The site on this DUF2442 domain-containing protein from Eggerthella posed a mixed chemical problem. It was rich in acidic side chains, which are costly to bury without a partner, yet it also exposed aromatic rings that favor nonpolar company. A nanobody had to accommodate both.

Target sequence: MRQELLENCLVVGPKPSEPHVVAVSAEDSRHLLLEYETGERKRFDASPWFKGEFFSRLGDAEYFQRVRVIDGGMAVGWPEGQDIGPEDLYDLGVPVQ

Starting nanobody: QVQLQESGGGLVQPGGSLRLSCSASGSTGSIRVMGWYRQALGKQRELVANISNKGRIYYIDSVKGRFTISRDNAKNMVYLQMNSLKPEDTAVYFCNAVVRRRRTGAINDEYWGQGTQVTVSS

Predicted complex (target, then binder):
């Protein structure tokens, strides 16, 4: 069951139970390859996040490559503090072999 | 809706110290990251330091060991302690906050303070 942030407040309720990410890499300048603790692998298009002064930094291909697993596998993130959370990664990631 | 107010800028000699403060008000529970950017005359605004709601901290290389970012959640405050200041640290310093506005998807709001001038000169 996913939690959602409602406009101007946090959603309170059961914590989402997505599996943890164990590995991440940049496939190209906009896609991530994700490996989950379950063995699932997903391809994730990060380019919708490339907006705003802080987040548009991800559109720099050299910087984008510096992604790593953070928060014990709940998210992926970049050195300056940009991150993408578990619901987005799992729900929007496309399964791959 | 998050409002940010900076304070603590001023004129200081090389080697001196300043402490910048940023007060956040409004819907502060949704803030994921707070930080400091700076803009020197004729240059693009650049990130200086960030701190996430989970306590992850980032500094640019030129300030590591001299600047310390910290967060007081009870007061909704973020601080930048700036030690061993150099003339190249002269800039307008802006507080920034990143807020997640919607459920799944890339909808973030980025809020900015008005800026506070830091001048390092003899």
């Amino acid at each position: 069951m996913r939690q959602e942030l409602l406009e101007n407040c946090l959603v309170v309720g059961p914590k989402p139970s997505e599996p943890h990410v164990v590995a991440v890499s940049a496939e190209d300048s906009r896609h991530l390859l994700l490996e989950y603790e379950t063995g699932e692998r997903k391809r994730f298009d990060a380019s919708p996040w490339f907006k705003g002064e802080f987040f548009s930094r991800l559109g720099d291909a050299e910087y984008f490559q510096r992604v790593r697993v953070i928060d014990g596998g709940m998210a992926v993130g970049w050195p300056e503090g940009q991150d993408i959370g578990p619901e987005d990664l799992y729900d929007l990631g496309v399964p791959v072999q | 809706q998050v409002q940010l107010q900076e304070s603590g800028g001023g004129l200081v000699q090389p080697g001196g110290s300043l402490r910048l403060s940023c007060s956040a008000s409004g819907s502060t529970g949704s803030i994921r990251v707070m930080g400091w950017y700076r803009q020197a005359l004729g240059k693009q605004r650049e990130l200086v330091a960030n701190i996430s709601n989970k306590g992850r901290i980032y500094y640019i290389d030129s300030v590591k060991g001299r600047f310390t970012i910290s967060r007081d959640n009870a007061k909704n405050m973020v601080y930048l302690q700036m030690n061993s200041l150099k003339p190249e640290d002269t800039a307008v310093y802006f507080c920034n906050a990143v807020v997640r506005r919607r459920r799944t998807g890339a909808i973030n709001d980025e809020y900015w303070g008005q800026g506070t001038q830091v001048t390092v000169s003899s």

All structures and binding outcomes here came from computational prediction, not experiment. Residues are numbered sequentially along each chain, without an antibody numbering scheme, and mutations always refer to the binder. Each candidate was built on and compared with the template, the best design so far, which changed only where stated.

## Candidate 1: V33P/K54Y

V33 in CDR1 lay against target F54, and K54 in CDR2 grazed target D71. Variant V33P/K54Y was predicted to be a compromised binder. In a different pose, P33 met target F55, while Y54 hydrogen-bonded to target D83 and touched its neighbors. These new contacts apparently did not make up for the rearrangement.

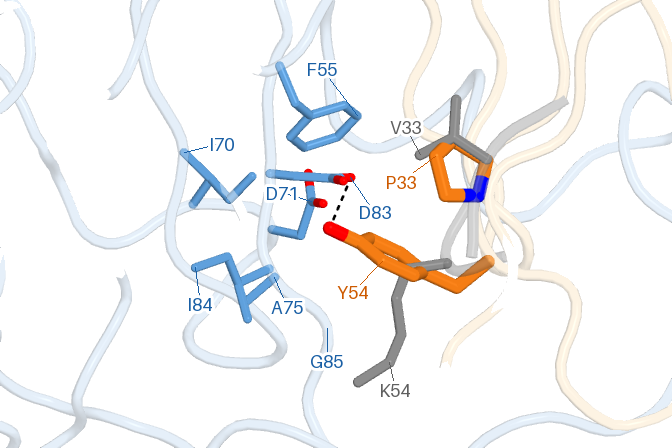
V33P/K54Y near target F55, D71 and D83, with the old binder laid onto the new pose, old side chains in gray, new ones in orange and target residues in blue. Each close-up shows one of several predicted models, with close polar atoms joined by dashes; the text goes by what most predictions agree on, which may be fewer bonds.

## Candidate 2: Y58R/T104N

Y58 in CDR2 rested on target P79 and E80, and T104 in CDR3 on target D88 and L92. Against the target, this variant was predicted to perform far worse than the template. No reliable pose emerged, so contacts could not explain the loss.

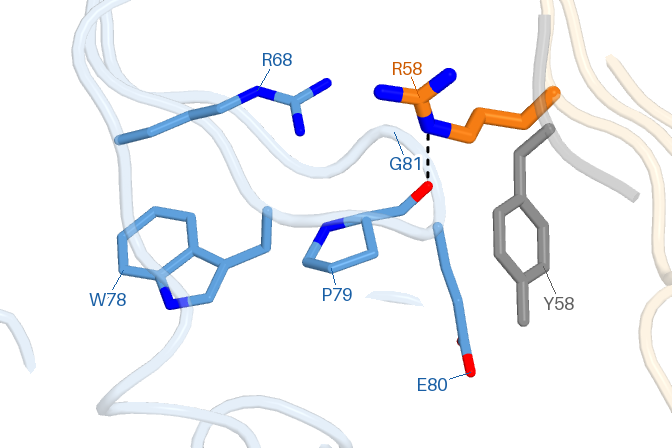
Y58R beside target P79 and E80.

## Candidate 3: S27R

S27 in CDR1 made no lasting target contact. The prediction flagged S27R as a possible no-op for affinity. Arginine found no partner either, and binder R56 lost contact with target I70. Positive charge alone seemed to offer little, even against an acidic target.

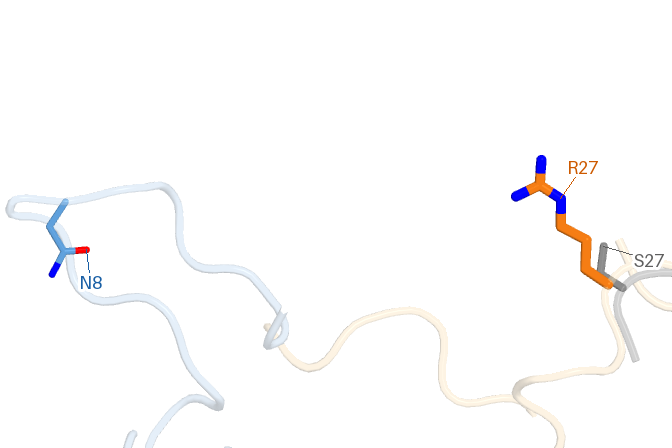
S27R with target N8.

## Candidate 4: R56L/R100F

R56 in CDR2 touched target I70 and formed salt bridges with D71 and D83, while R100 in CDR3 brushed target E87 and D88. With R56L/R100F, the modelled complex seemed more loosely bound. The pose shifted, L56 disengaged and F100 settled against target F54, F55, Q82 and D83. Binder K54 picked up target D71, but G105 and A106 lost their contacts. Removing the R56 salt bridges plausibly contributed.

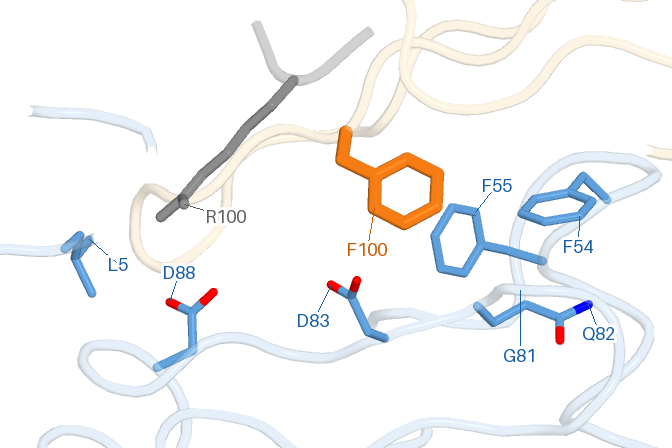
R100F among target F54, F55, Q82 and D83.

## Candidate 5: S30N

S30 in CDR1 had no steady partner on the target. If the binder took on S30N, its engagement was expected to be preserved. Asparagine also stayed free, so this polar exchange probably fell outside the working interface.

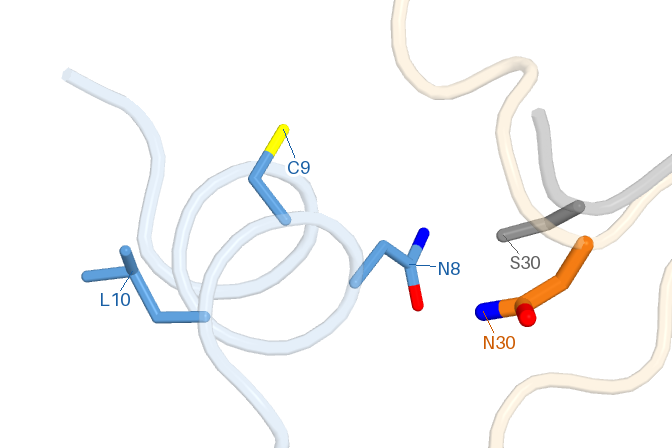
S30N with target N8, C9 and L10.

## Candidate 6: R102F/T104R

In CDR3, R102 was unengaged and T104 lay against target D88 and L92. After R102F/T104R, the binder was predicted to hold on about as tightly as the template. In a shifted pose, F102 skimmed target E7. R104 touched target E87 and formed a salt bridge with D91, but also approached target R2, where repulsion may have offset the attraction.

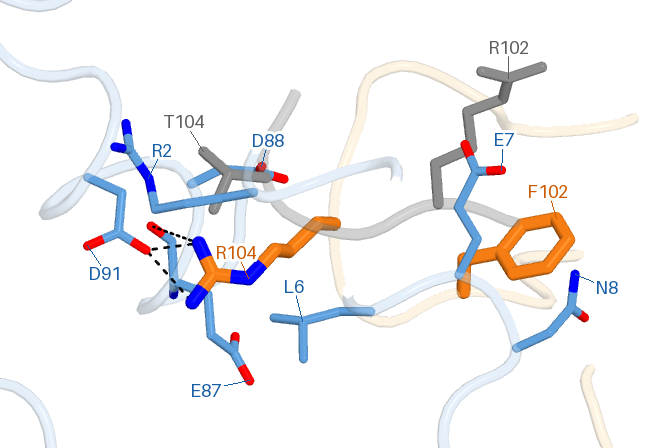
R102F/T104R near target R2, E7, E87 and D91.

## Candidate 7: G105L

G105 in CDR3 hydrogen-bonded through its backbone to target D88. Variant G105L behaved as an improved binder in the prediction and became the template. Leucine itself made no stable contact. The pose shifted, binder I107 replaced A106 against target P48 and W49, and T104 left target L92. Replacing flexible glycine may have favored another loop shape, though the contacts did not clearly explain the gain.

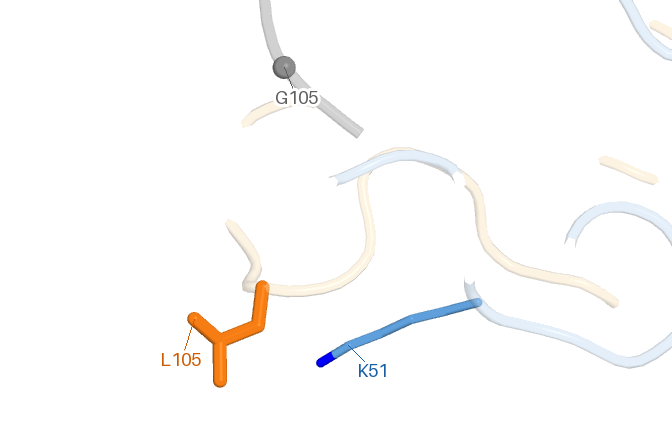
G105L with target K51, the old binder laid onto the new pose.

## Candidate 8: V33I/K54S

V33 contacted target F54, and K54 now leaned on target D71. This variant was predicted to perform better than the template and replaced it. I33 kept the aromatic contact, while S54 only grazed target D71. Binder A106 gained a backbone hydrogen bond to target W49 as I107 left that ring. Fuller nonpolar packing or less crowding could have helped, but neither mutation was tested alone.

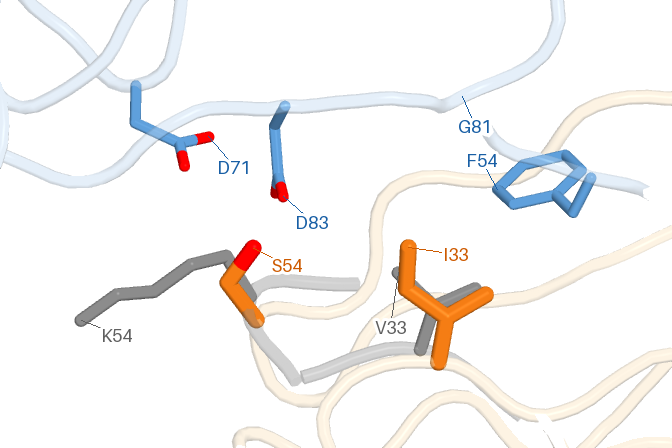
V33I/K54S near target F54 and D71.

## Candidate 9: R32Q/S54H

R32 in CDR1 held target D83 by a salt bridge and a hydrogen bond to its backbone, and S54 lightly touched target D71. The prediction flagged R32Q/S54H for a possible large affinity loss. Q32 still hydrogen-bonded to target D83, but H54 had no partner. Binder R100 lost its salt bridge to target D88, and A106 its bond to target W49. Weaker charge pairing was one likely cause.

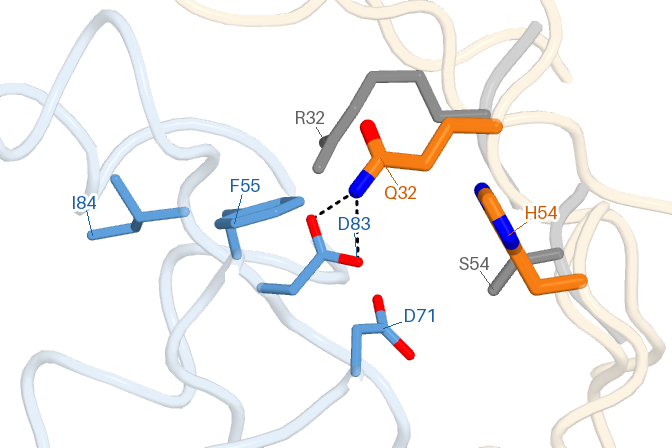
R32Q/S54H near target D71 and D83.

## Candidate 10: I107G

I107 in CDR3 made only glancing contact with target P48. With I107G, the modelled complex seemed more tightly bound, and this became the template. Glycine merely brushed target P48 and W49. Elsewhere, binder I33 reached target F55, framework Y37 met target F54, and S54 hydrogen-bonded to target D71, although a few other contacts lapsed. Shedding bulk probably let the binder seat better.

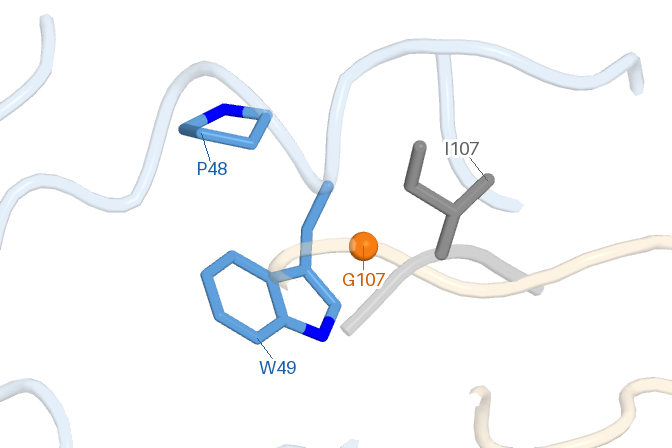
I107G beside target P48 and W49.

## Candidate 11: I33N

I33 lay against target F54 and F55. If the binder took on I33N, its engagement was expected to be impaired. Asparagine kept target F54 and bonded to the backbone of G81, but lost F55. Binder N50 also lost its hydrogen bond to the target E80 backbone. A polar amide likely suited these rings less well than a hydrocarbon did.

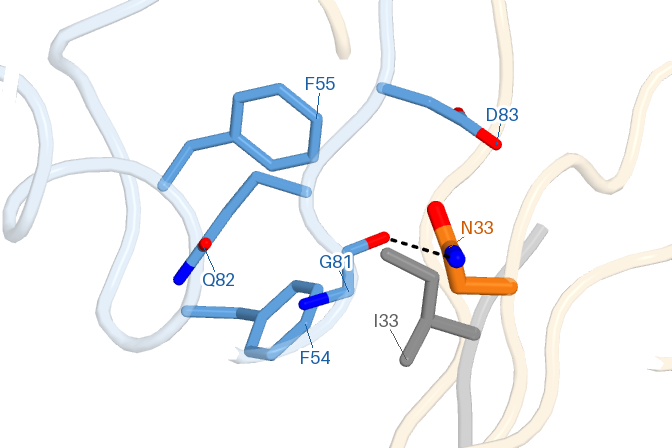
I33N near target F54, F55 and G81.

## Candidate 12: G107A/N108P

In CDR3, G107 skimmed target P48 and W49, and N108 skimmed target W49 and F55. After G107A/N108P, the binder was predicted to hold on more loosely than the template. A107 pressed on target W49 and P108 on F55, but binder I33 lost target F55, Y37 lost target F54 and the R100 salt bridge broke. A stiffer loop may have disturbed the wider fit.

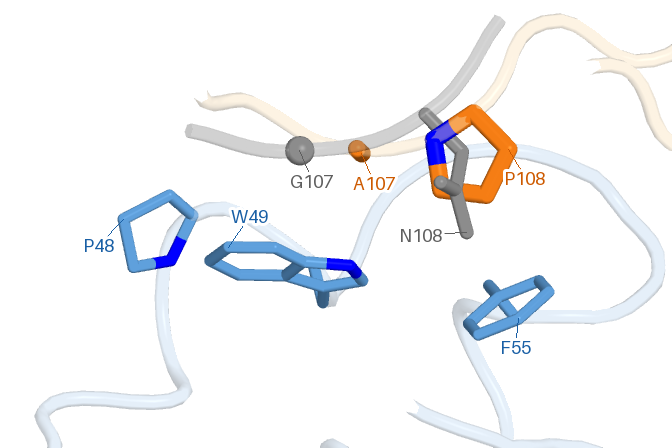
G107A/N108P near target P48, W49 and F55.

## Candidate 13: R100S

R100 touched target E87 and formed a salt bridge with D88. Variant R100S was predicted to be equivalent to the template. Serine gave up these interactions, suggesting that the bridge added little, perhaps because water competes well for exposed charges.

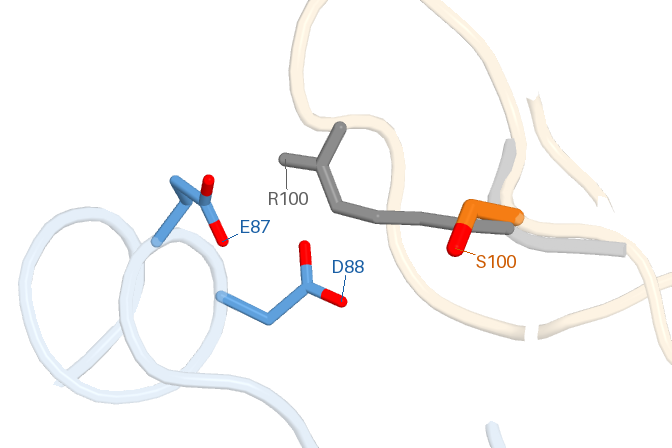
R100S with target E87 and D88.

## Candidate 14: T104V

T104 by now only brushed target L92. This variant was predicted to perform on par with the template. The similarly sized valine made no lasting contact, so the threonine hydroxyl appeared dispensable.

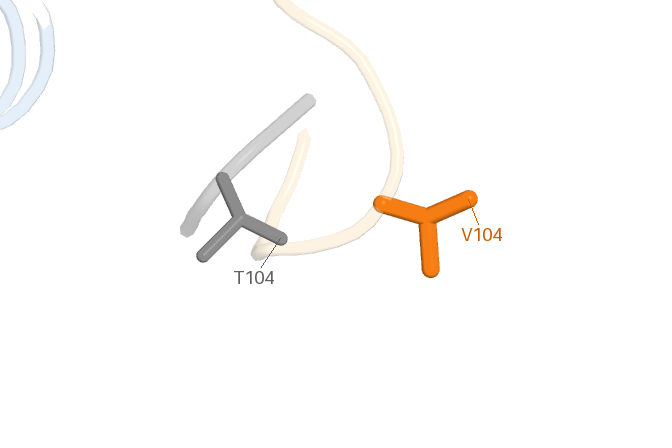
T104V, the old binder laid onto the new pose, with no target residue close enough to draw.

## Candidate 15: S54Q/Y58P

S54 hydrogen-bonded to target D71, and Y58 covered target P79 and E80. The prediction flagged S54Q/Y58P for a possible large affinity loss. Q54 touched target D71 without that bond, and P58 reached only E80. Binder N50 lost its bond to target E80, while Y37 and V98 left target F54. Proline may have distorted the strand, though glutamine could also have contributed.

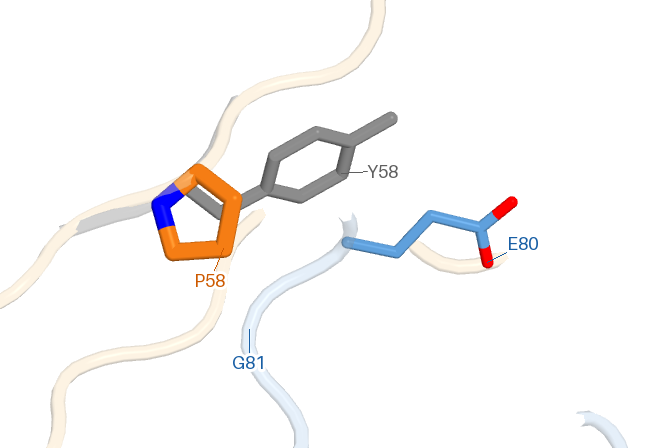
Y58P near target E80 and G81, the old binder laid onto the new pose.

## Candidate 16: A106T

A106 in CDR3 sat against target P48 and W49. With A106T, the modelled complex seemed just as tightly bound. Threonine kept the same partners, suggesting room for a slightly larger side chain but no reward for it.

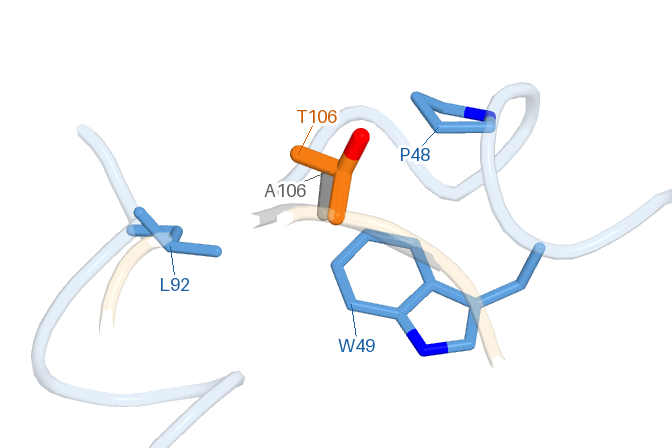
A106T beside target P48 and W49.

## Candidate 17: Y58H/E110I

Y58 contacted target P79 and E80. E110 in CDR3 touched target G52 and F54 and hydrogen-bonded to the backbone of E53, F54 and F55. If the binder took on Y58H/E110I, its engagement was expected to be impaired. H58 kept only target E80, I110 disengaged, and binder Y37 and V98 left target F54. Isoleucine's side chain cannot accept backbone hydrogen bonds, which likely explained part of the loss.

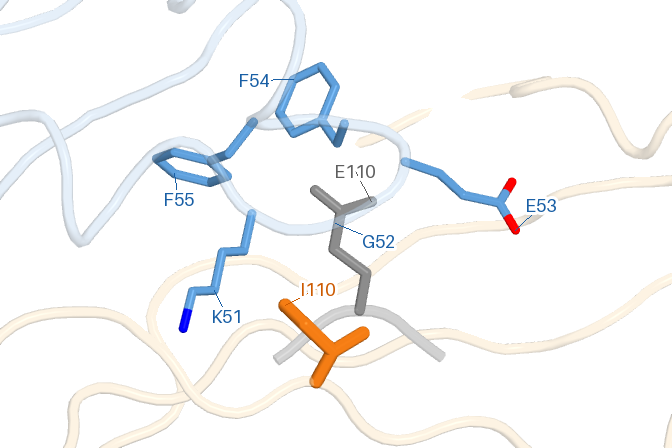
E110I near target G52, E53, F54 and F55.

## Candidate 18: I33F/R101W

I33 lay against target F54 and F55, while R101 in CDR3 had no regular partner. After I33F/R101W, the binder was predicted to hold on far more loosely than the template. F33 kept those rings and added target G81 and Q82, while W101 grazed target L6. Binder N50 and S54 lost their hydrogen bonds, and Y37 left target F54. Crowding by phenylalanine was plausible, but tryptophan's share remained unknown.

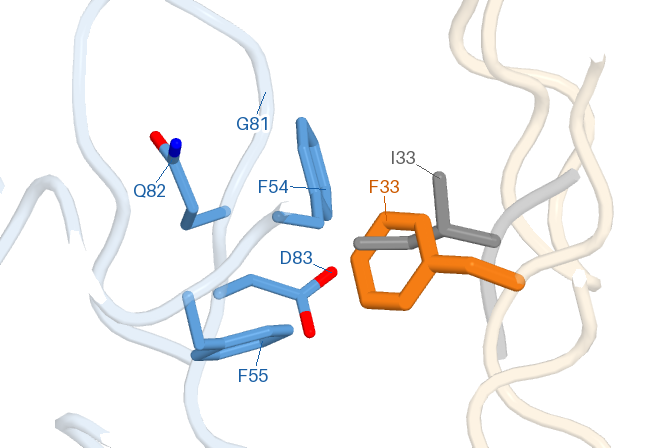
I33F among target F54, F55, G81 and Q82.

## What the predictions favored

The best design was candidate 10, carrying V33I/K54S/G105L/I107G. It had a confidently modelled interface and was predicted to bind far better than the starting nanobody.

Final sequence: QVQLQESGGGLVQPGGSLRLSCSASGSTGSIRIMGWYRQALGKQRELVANISNSGRIYYIDSVKGRFTISRDNAKNMVYLQMNSLKPEDTAVYFCNAVVRRRRTLAGNDEYWGQGTQVTVSS

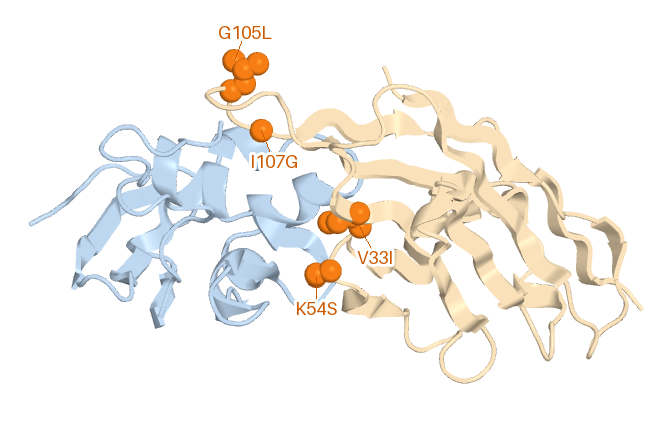
The final complex, with the target in pale blue, the binder in pale orange and side chains that differ from the start as orange spheres.

The predictions favored a snug cover over target F54 and F55, built around a medium aliphatic side chain at binder position 33 with V98, Y37 and L47. Around it, binder R32 and R56 paired with target D83, R56 and the small S54 with target D71, and R45 with target E53. Binder E110 and N50 supplied hydrogen bonds to the target backbone, and Y58 laid its ring on target P79 and E80. In CDR3, the favored arrangement was leucine at 105, a small residue at 106 against target P48 and W49, and glycine at 107. Binder positions 27, 30, 100 and 104 each tolerated a substitution without predicted benefit.

The predictions argued against a polar amide at 33 and bulk at 107. Less certainly, since these mutations came in pairs, they disfavored proline or an aromatic ring at 33, large side chains at 54, stiffening 107 and 108, and replacing R32, R56, Y58 or E110. New local contacts were a poor bargain when they came at the cost of the surrounding fit.